Minibinder substitutions against a Chloroflexota Holliday junction resolvase

Target, Holliday junction resolvase from Chloroflexota (possibly a single domain): MFTKNSRNRYDKKDSLELGRRAEDAFARLAIQHGFKVTASSGKENIDEHIDYVIERDGKSHKVDVKSIKRKSRGDKELQDEFLWIELHSVRKNNQGWLYDGKADLIAFELKESFRIVERLELIKLVEKLLDFEAKVTSSKEALYKVYSRKDRYDLLTMIKSEDLVGIKYVDWEK

Starting binder: SEREEKRELARKIIELAKELGMSEEGIRFLMKMIRKKMSVEEVPKLLEMYKEEVREYREEEERRRRRR

Computed backbone of the complex, before any changes:
Amino acid sequence: MFTKNSRNRYDKKDSLELGRRAEDAFARLAIQHGFKVTASSGKENIDEHIDYVIERDGKSHKVDVKSIKRKSRGDKELQDEFLWIELHSVRKNNQGWLYDGKADLIAFELKESFRIVERLELIKLVEKLLDFEAKVTSSKEALYKVYSRKDRYDLLTMIKSEDLVGIKYVDWEK
Amino acid sequence: SEREEKRELARKIIELAKELGMSEEGIRFLMKMIRKKMSVEEVPKLLEMYKEEVREYREEEERRRRRR
């Protein structure tokens, strides 16, 4: 059962630290792969869901980095079998990074690598996999379904990390 | 009718979402979700959330102008 922000308050520091570590690790790997890496401004991060701009060979890419996560908020272990996808939010700064972010690339942190995909291709993949006829209120049932918490209009889904191999992807080993 | 009422509320929601900067792809997804997944009782609640977010957005923009 979700209450307004009670569980989120308890998990906020942990989630921020996971995000920071993933961002730092991604930036190091991008440099190792020959990219010039520029951190986004605070405004670009908050308003556009962009952590970095990476540049190589005259091409630049806006990247949103997604840290490795637990499957559900009560779990102790991080896992890389399942990925949470944020489809929709009402709030300006959290309208959903899939559709309303401005990143060219989404870099998903896995246990041993980052899997990097184009955001627009990810949209197509998610829409192919998602059962729009199924709306669920339990996060345990969210795989390929529209998950919504009671009294919240944030819409999420879950896919498998292996699903990403169905579109163009690049793995960068940690 | 319920369907007409829902459609009118959806149009209002979409106008507010556009003011908050929702992309064309996001708008198409939101319209689909309202039609297929939301009851006529849920849609007014979503509309009220969008009204609140837009009101806060407009107040923040007004404060920025005054500071300049």

All structures and binding effects described here are computed predictions rather than measurements.

Design 1. With E25M, M49N and E53Y, predicted affinity decreased. Binder E25 had rested against target Y99, M49 against V90 and Y153, and E53 against V90 and R91. The variant could not be placed reliably, so its new contacts were unknown, and the starting sequence remained the working design.

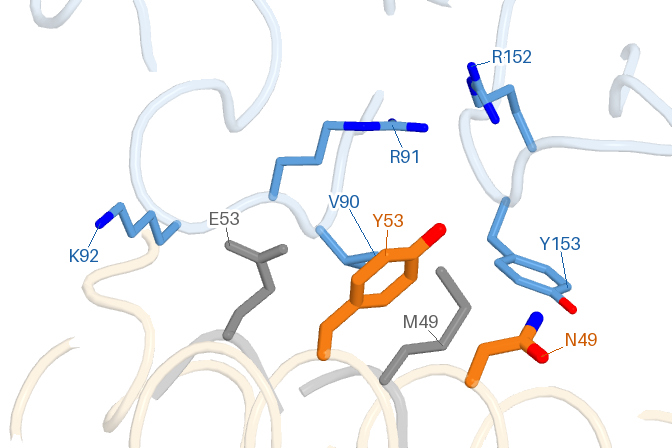
E53Y and M49N near target V90, R91 and Y153, with old side chains gray, new ones orange and target residues blue. Only one of the repeated predictions is pictured each time, with dashes for its possible hydrogen bonds; the text follows the consensus of the predictions, so the two can differ.

Design 2. Once F29Y and E42R were made, predicted recognition deteriorated. Binder F29, on helix 2, had nestled among target L87, Y99, F132 and L155, while E42 only grazed K135 and Y153. No dependable complex emerged, but a hydroxyl may have been costly to bury in that largely hydrophobic patch.

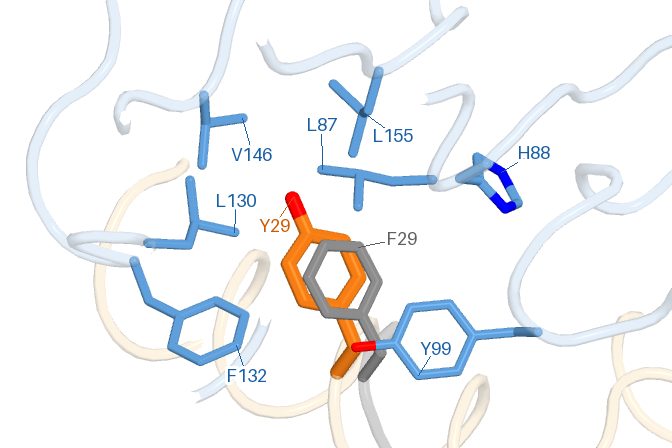
F29Y among target L87, Y99, F132 and L155.

Design 3. Relative to the working design, K45F and M49Y made the modelled interaction weaker. Both original helix 3 residues had leaned on target Y153, and M49 also on V90. Two rigid rings may have crowded that surface, although the binding geometry was too uncertain to tell.

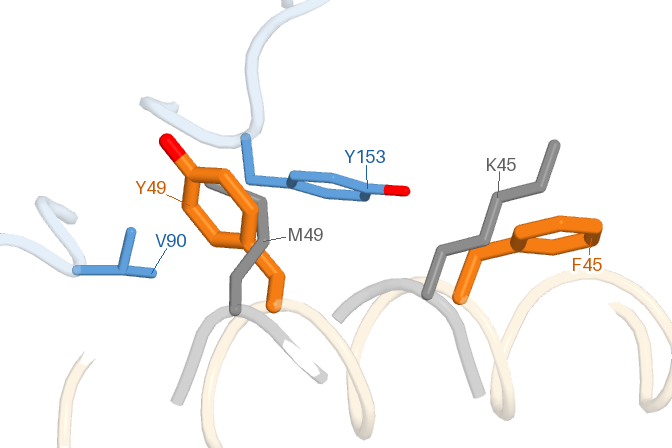
M49Y and K45F beside target V90 and Y153.

Design 4. The binder received L30S and K37L, and its predicted affinity held roughly steady. The small serine gave up most of position 30's contact with target H88, which binder F29 and M33 now reached, though M33 left V146. Leucine lost K37's hydrogen bond to the target E133 backbone but lay against F132, E133 and V146. Gains and losses may have cancelled, and neither substitution was kept.

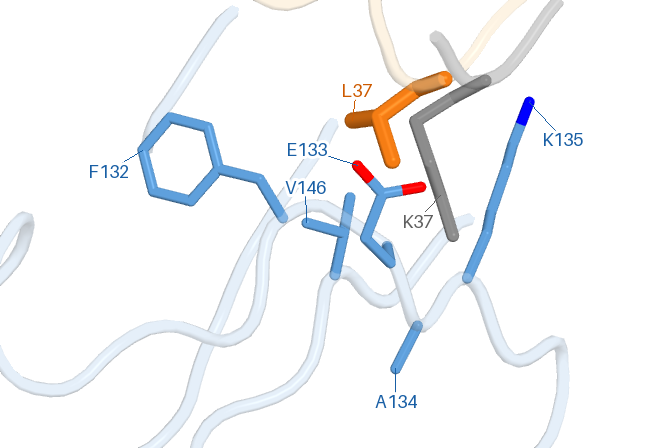
K37L near target F132, E133, K135 and V146.

Design 5. After L20G, G26W and K37Q, the modelled interface was plausibly less stable, with no trustworthy arrangement. Glycine removed the binder side chain that had touched target K92, tryptophan added bulk near Y99, and glutamine replaced the lysine contacting E133 and K135. Any of these could have contributed.

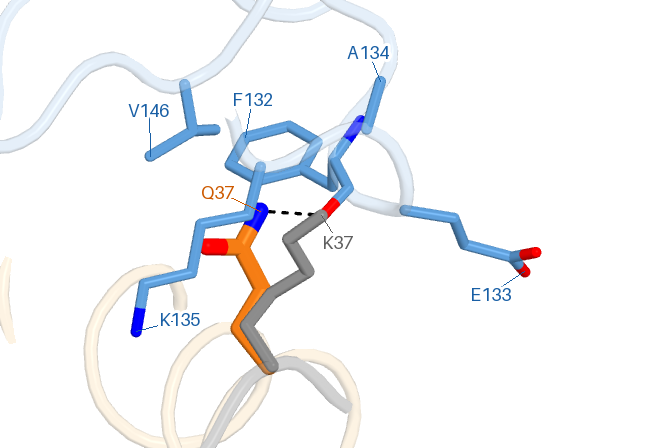
K37Q near target E133 and K135.

Design 6. With L20I and K45W, expected affinity decreased. Binder L20 had touched target K92 and hydrogen-bonded through its backbone to Q95, while K45 lay against Y153. Isoleucine's branching or tryptophan's size may have fitted poorly, but the variant's position was unresolved.

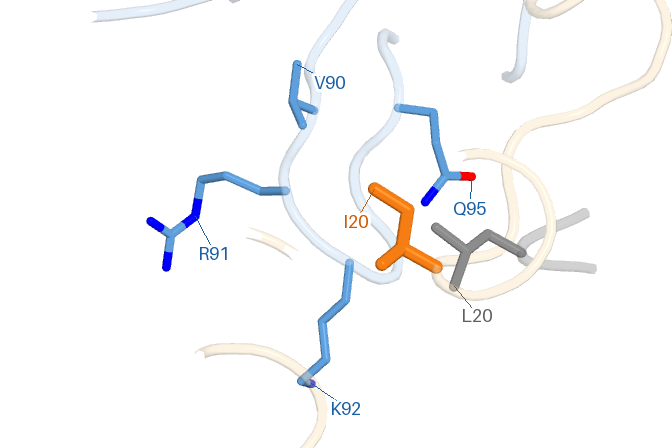
L20I near target K92 and Q95.

Design 7. When F29L, L46Y and Y50F were introduced, predicted recognition deteriorated. The binder lost its ring at 29, gained bulk against target Y153 at 46, and lost the Y50 hydroxyl that had hydrogen-bonded to target H88. Without a credible complex, these effects could not be separated.

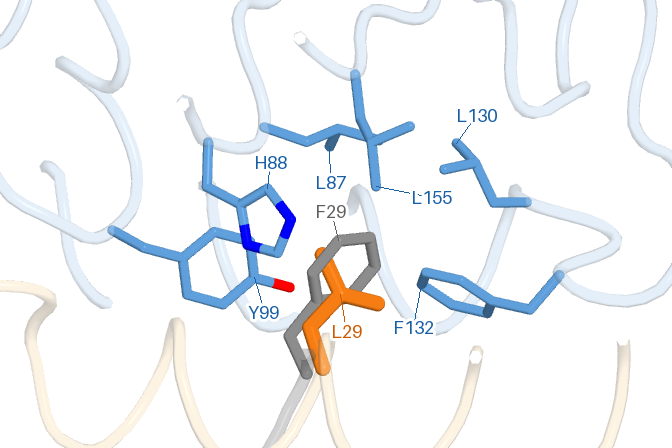
F29L among target L87, Y99, F132 and L155.

Design 8. Compared with the working design, F29I and K36R made the computed interaction weaker, leaving its geometry uncertain. Arginine could in principle have preserved binder K36's salt bridge to target E133. That made isoleucine the likelier cause, since it is smaller than phenylalanine and less comfortable in a helix.

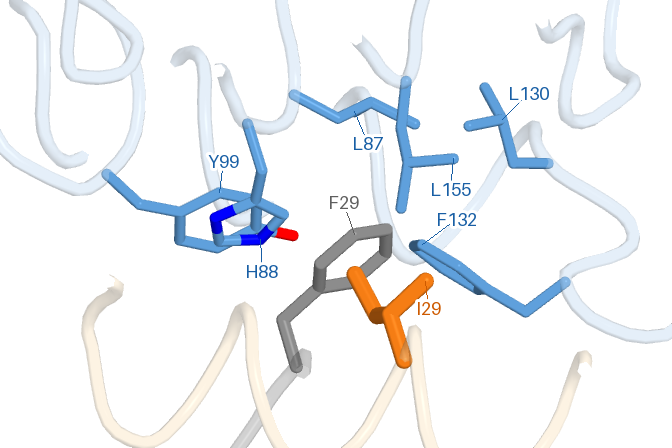
F29I among target L87, Y99, F132 and L155.

Design 9. The binder was modified by A17S and K36I, and predicted affinity stayed about level. Position 17 lost its faint contact with target Q95, and I36 merely brushed F132 in place of the E133 salt bridge. Binder L20 and S23 each lost a hydrogen bond, while binder E60 paired with target K92. The original salt bridge thus seemed dispensable, but the working design was unchanged.

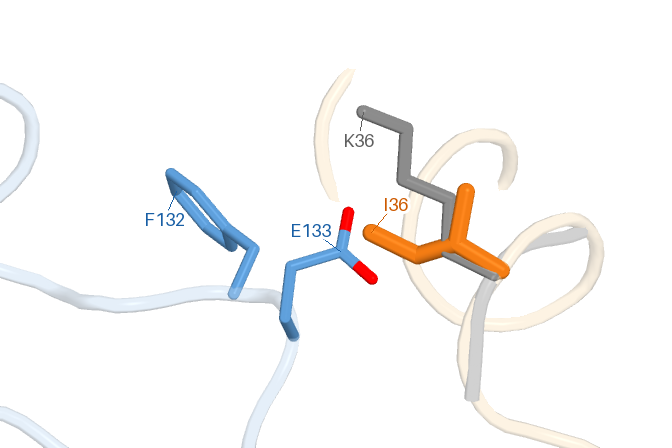
K36I beside target F132 and E133.

Design 10. After M22H and K32R, the interface was predicted to be far more stable. Binder M22, in the loop before helix 2, had only skimmed target H88, Q95 and D100. Histidine settled against Q95 and D100 and hydrogen-bonded to both, while R32 kept lysine's contact with F132. Binder F29 also reached target H88 and E53 reached K92, although K45 and Y50 lost some packing. Giving the polar target loop a hydrogen-bonding partner probably helped, but neither substitution was tested alone. This became the working design.

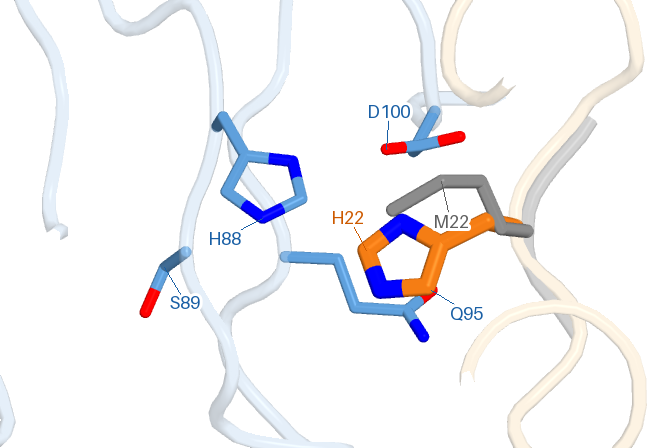
M22H near target H88, Q95 and D100.

Design 11. With H22Q, M49A and E52K, predicted affinity decreased. Glutamine stayed against target Q95 and D100 but exchanged its hydrogen bonds to them for one to the S89 backbone. Binder A49 retained Y153 but lost V90, M38 slipped off Y153, and position 52 made no lasting contact either way. Losing the polar link to D100 may have mattered.

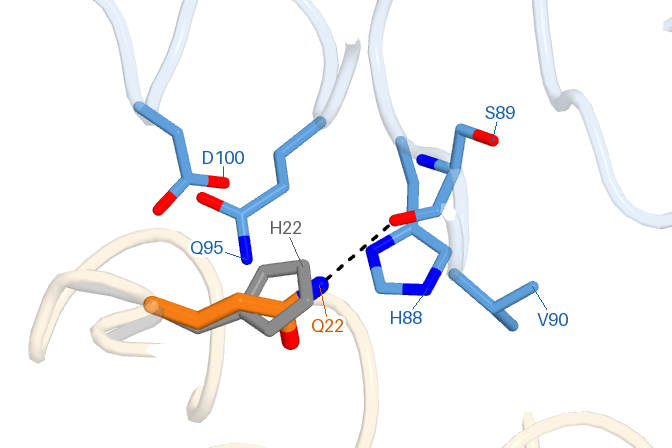
H22Q near target S89, Q95 and D100.

Design 12. Once L30H and E52W were made, predicted recognition deteriorated sharply, and no convincing complex formed. Binder L30 had rested on target H88, whereas E52 had no regular partner. Since serine had been tolerated at 30 in design 4, histidine's bulky ring was a likelier problem than polarity alone, though the tryptophan could also have interfered.

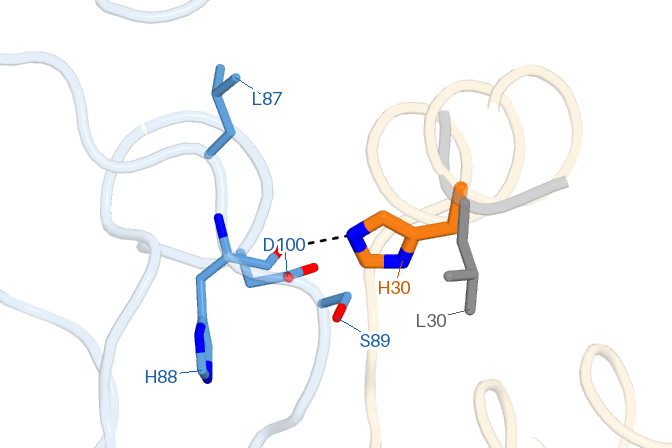
L30H near target L87 and H88.

Design 13. Relative to the working design, F29L, M38L and Y50S made the modelled interaction much weaker. Binder F29 had filled the patch around target L87 and F132, M38 had touched Y153, and Y50 had contacted V90 and bonded to H88. The new contacts could not be established, but shrinking both aromatics plausibly left gaps.

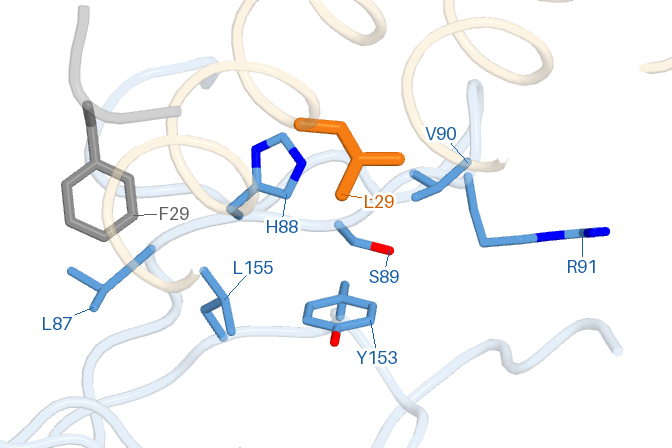
F29L near target L87, H88 and L155, with the variant superimposed on the earlier design's pose.

Design 14. The binder took F29Y and K36T, and predicted affinity fell steeply, with no reliable placement. Binder K36 by now hardly reached target E133, so it had little contact to lose. As in design 2, suspicion fell on the hydroxyl at 29, although threonine may also have unsettled helix 2.

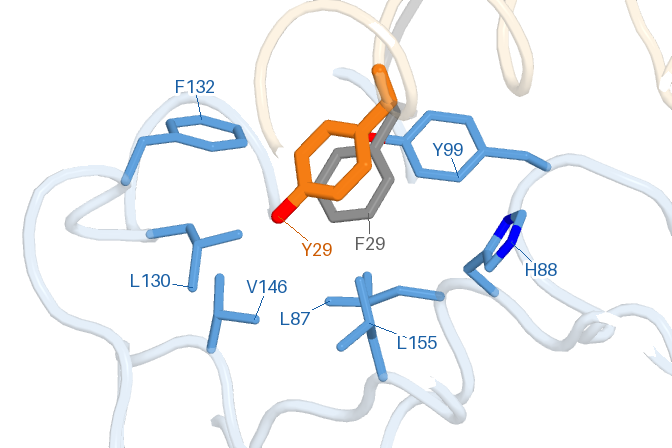
F29Y among target L87, H88, Y99, F132 and L155, with the variant overlaid on the earlier design's pose.

Design 15. After K36L and E56L, the modelled interface was plausibly more stable. Binder L36 lightly touched target F132 and E133, neighboring M33 gained contact with F132, and position 56 still had no persistent partner. These modest changes did not fully explain the gain, though helix-friendly leucine may have suited the hydrophobic edge by F132. Both substitutions entered the working design.

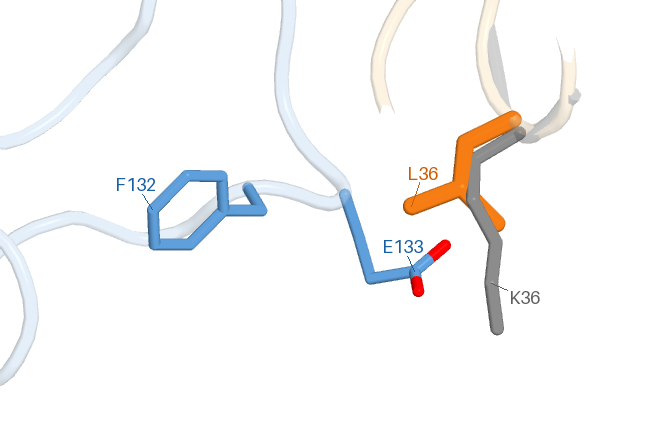
K36L beside target F132 and E133.

Design 16. With F29Y, K37E and E42Y, expected affinity dropped greatly, and the complex could not be modelled with confidence. Besides again adding a hydroxyl at 29, this replaced binder K37, which had bonded to the target E133 backbone, with an acid that E133 could repel. Binder E42 had only grazed target Y153.

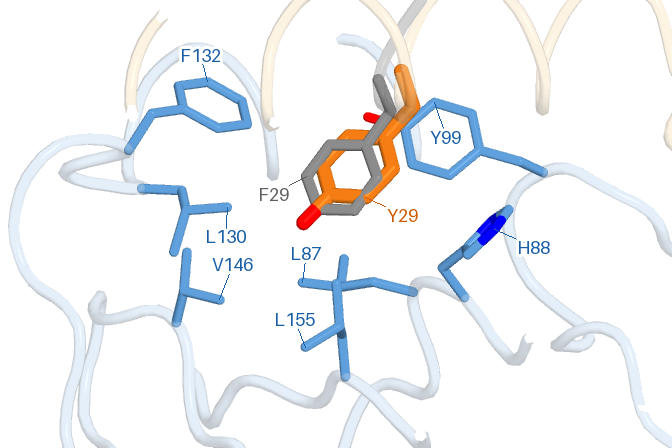
F29Y among target L87, H88, Y99, F132 and L155.

Design 17. When H22K, E25R and M49A were made, predicted recognition improved. Like Q22 earlier, binder K22 gave up histidine's hydrogen bonds for one to the target S89 backbone, but it also formed a salt bridge with D100. R25 kept target Y99 and extended to I123, while A49 touched both V90 and Y153. Binder L20 gained a backbone hydrogen bond to target K92, and Y50 regained its packing against H88. Because M49A had also appeared in design 11, the basic residues were the likelier source of the gain. All three substitutions were kept.

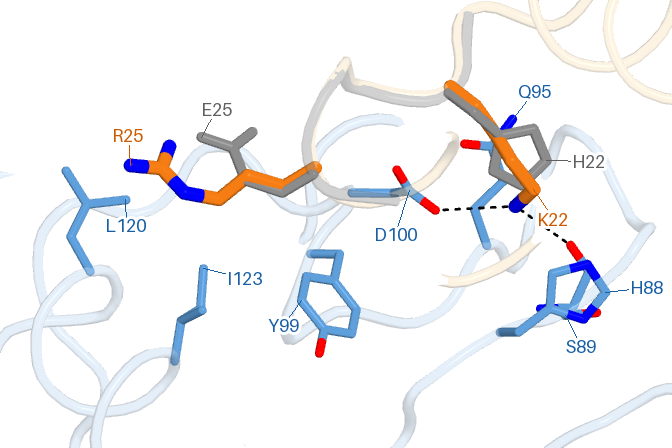
H22K and E25R near target S89, Y99, D100 and I123.

Design 17 was the best overall, with a confidently modelled interface and predicted binding far better than the start. It carried M22K, E25R, K32R, K36L, M49A and E56L.

Final binder: SEREEKRELARKIIELAKELGKSERGIRFLMRMIRLKMSVEEVPKLLEAYKEEVRLYREEEERRRRRR

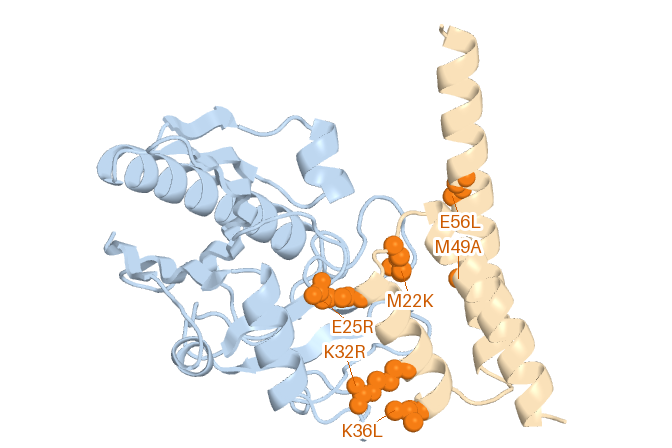
The final complex, with the target pale blue, the binder pale orange and side chains differing from the start as orange spheres.

For this target, the predictions favor phenylalanine at binder position 29, seated among target L87, H88, Y99, F132 and L155, with M33 covering F132, V146 and L155. Every design with tyrosine, leucine or isoleucine at 29 fared worse, though each carried other substitutions. At binder position 22, they favor a polar side chain that bonds to target D100, such as histidine or lysine, alongside the hydrogen bonds from S23. The best design also placed arginines at 25 and 32 against target Y99 and F132, and leucine at 36, where no salt bridge seemed necessary.

Elsewhere, the predictions favor retaining binder L20 by target K92 and Q95, K37 by the E133 backbone, and Y50 by H88 and V90. Binder L46 and a residue as small as alanine at 49 sufficed against target Y153, while E53 and Y57 met the loop around K92. The choices to avoid, all inferred from combined substitutions, are new aromatics at binder positions 45, 46 or 49, histidine at 30, an acid at 37, and above all replacing F29.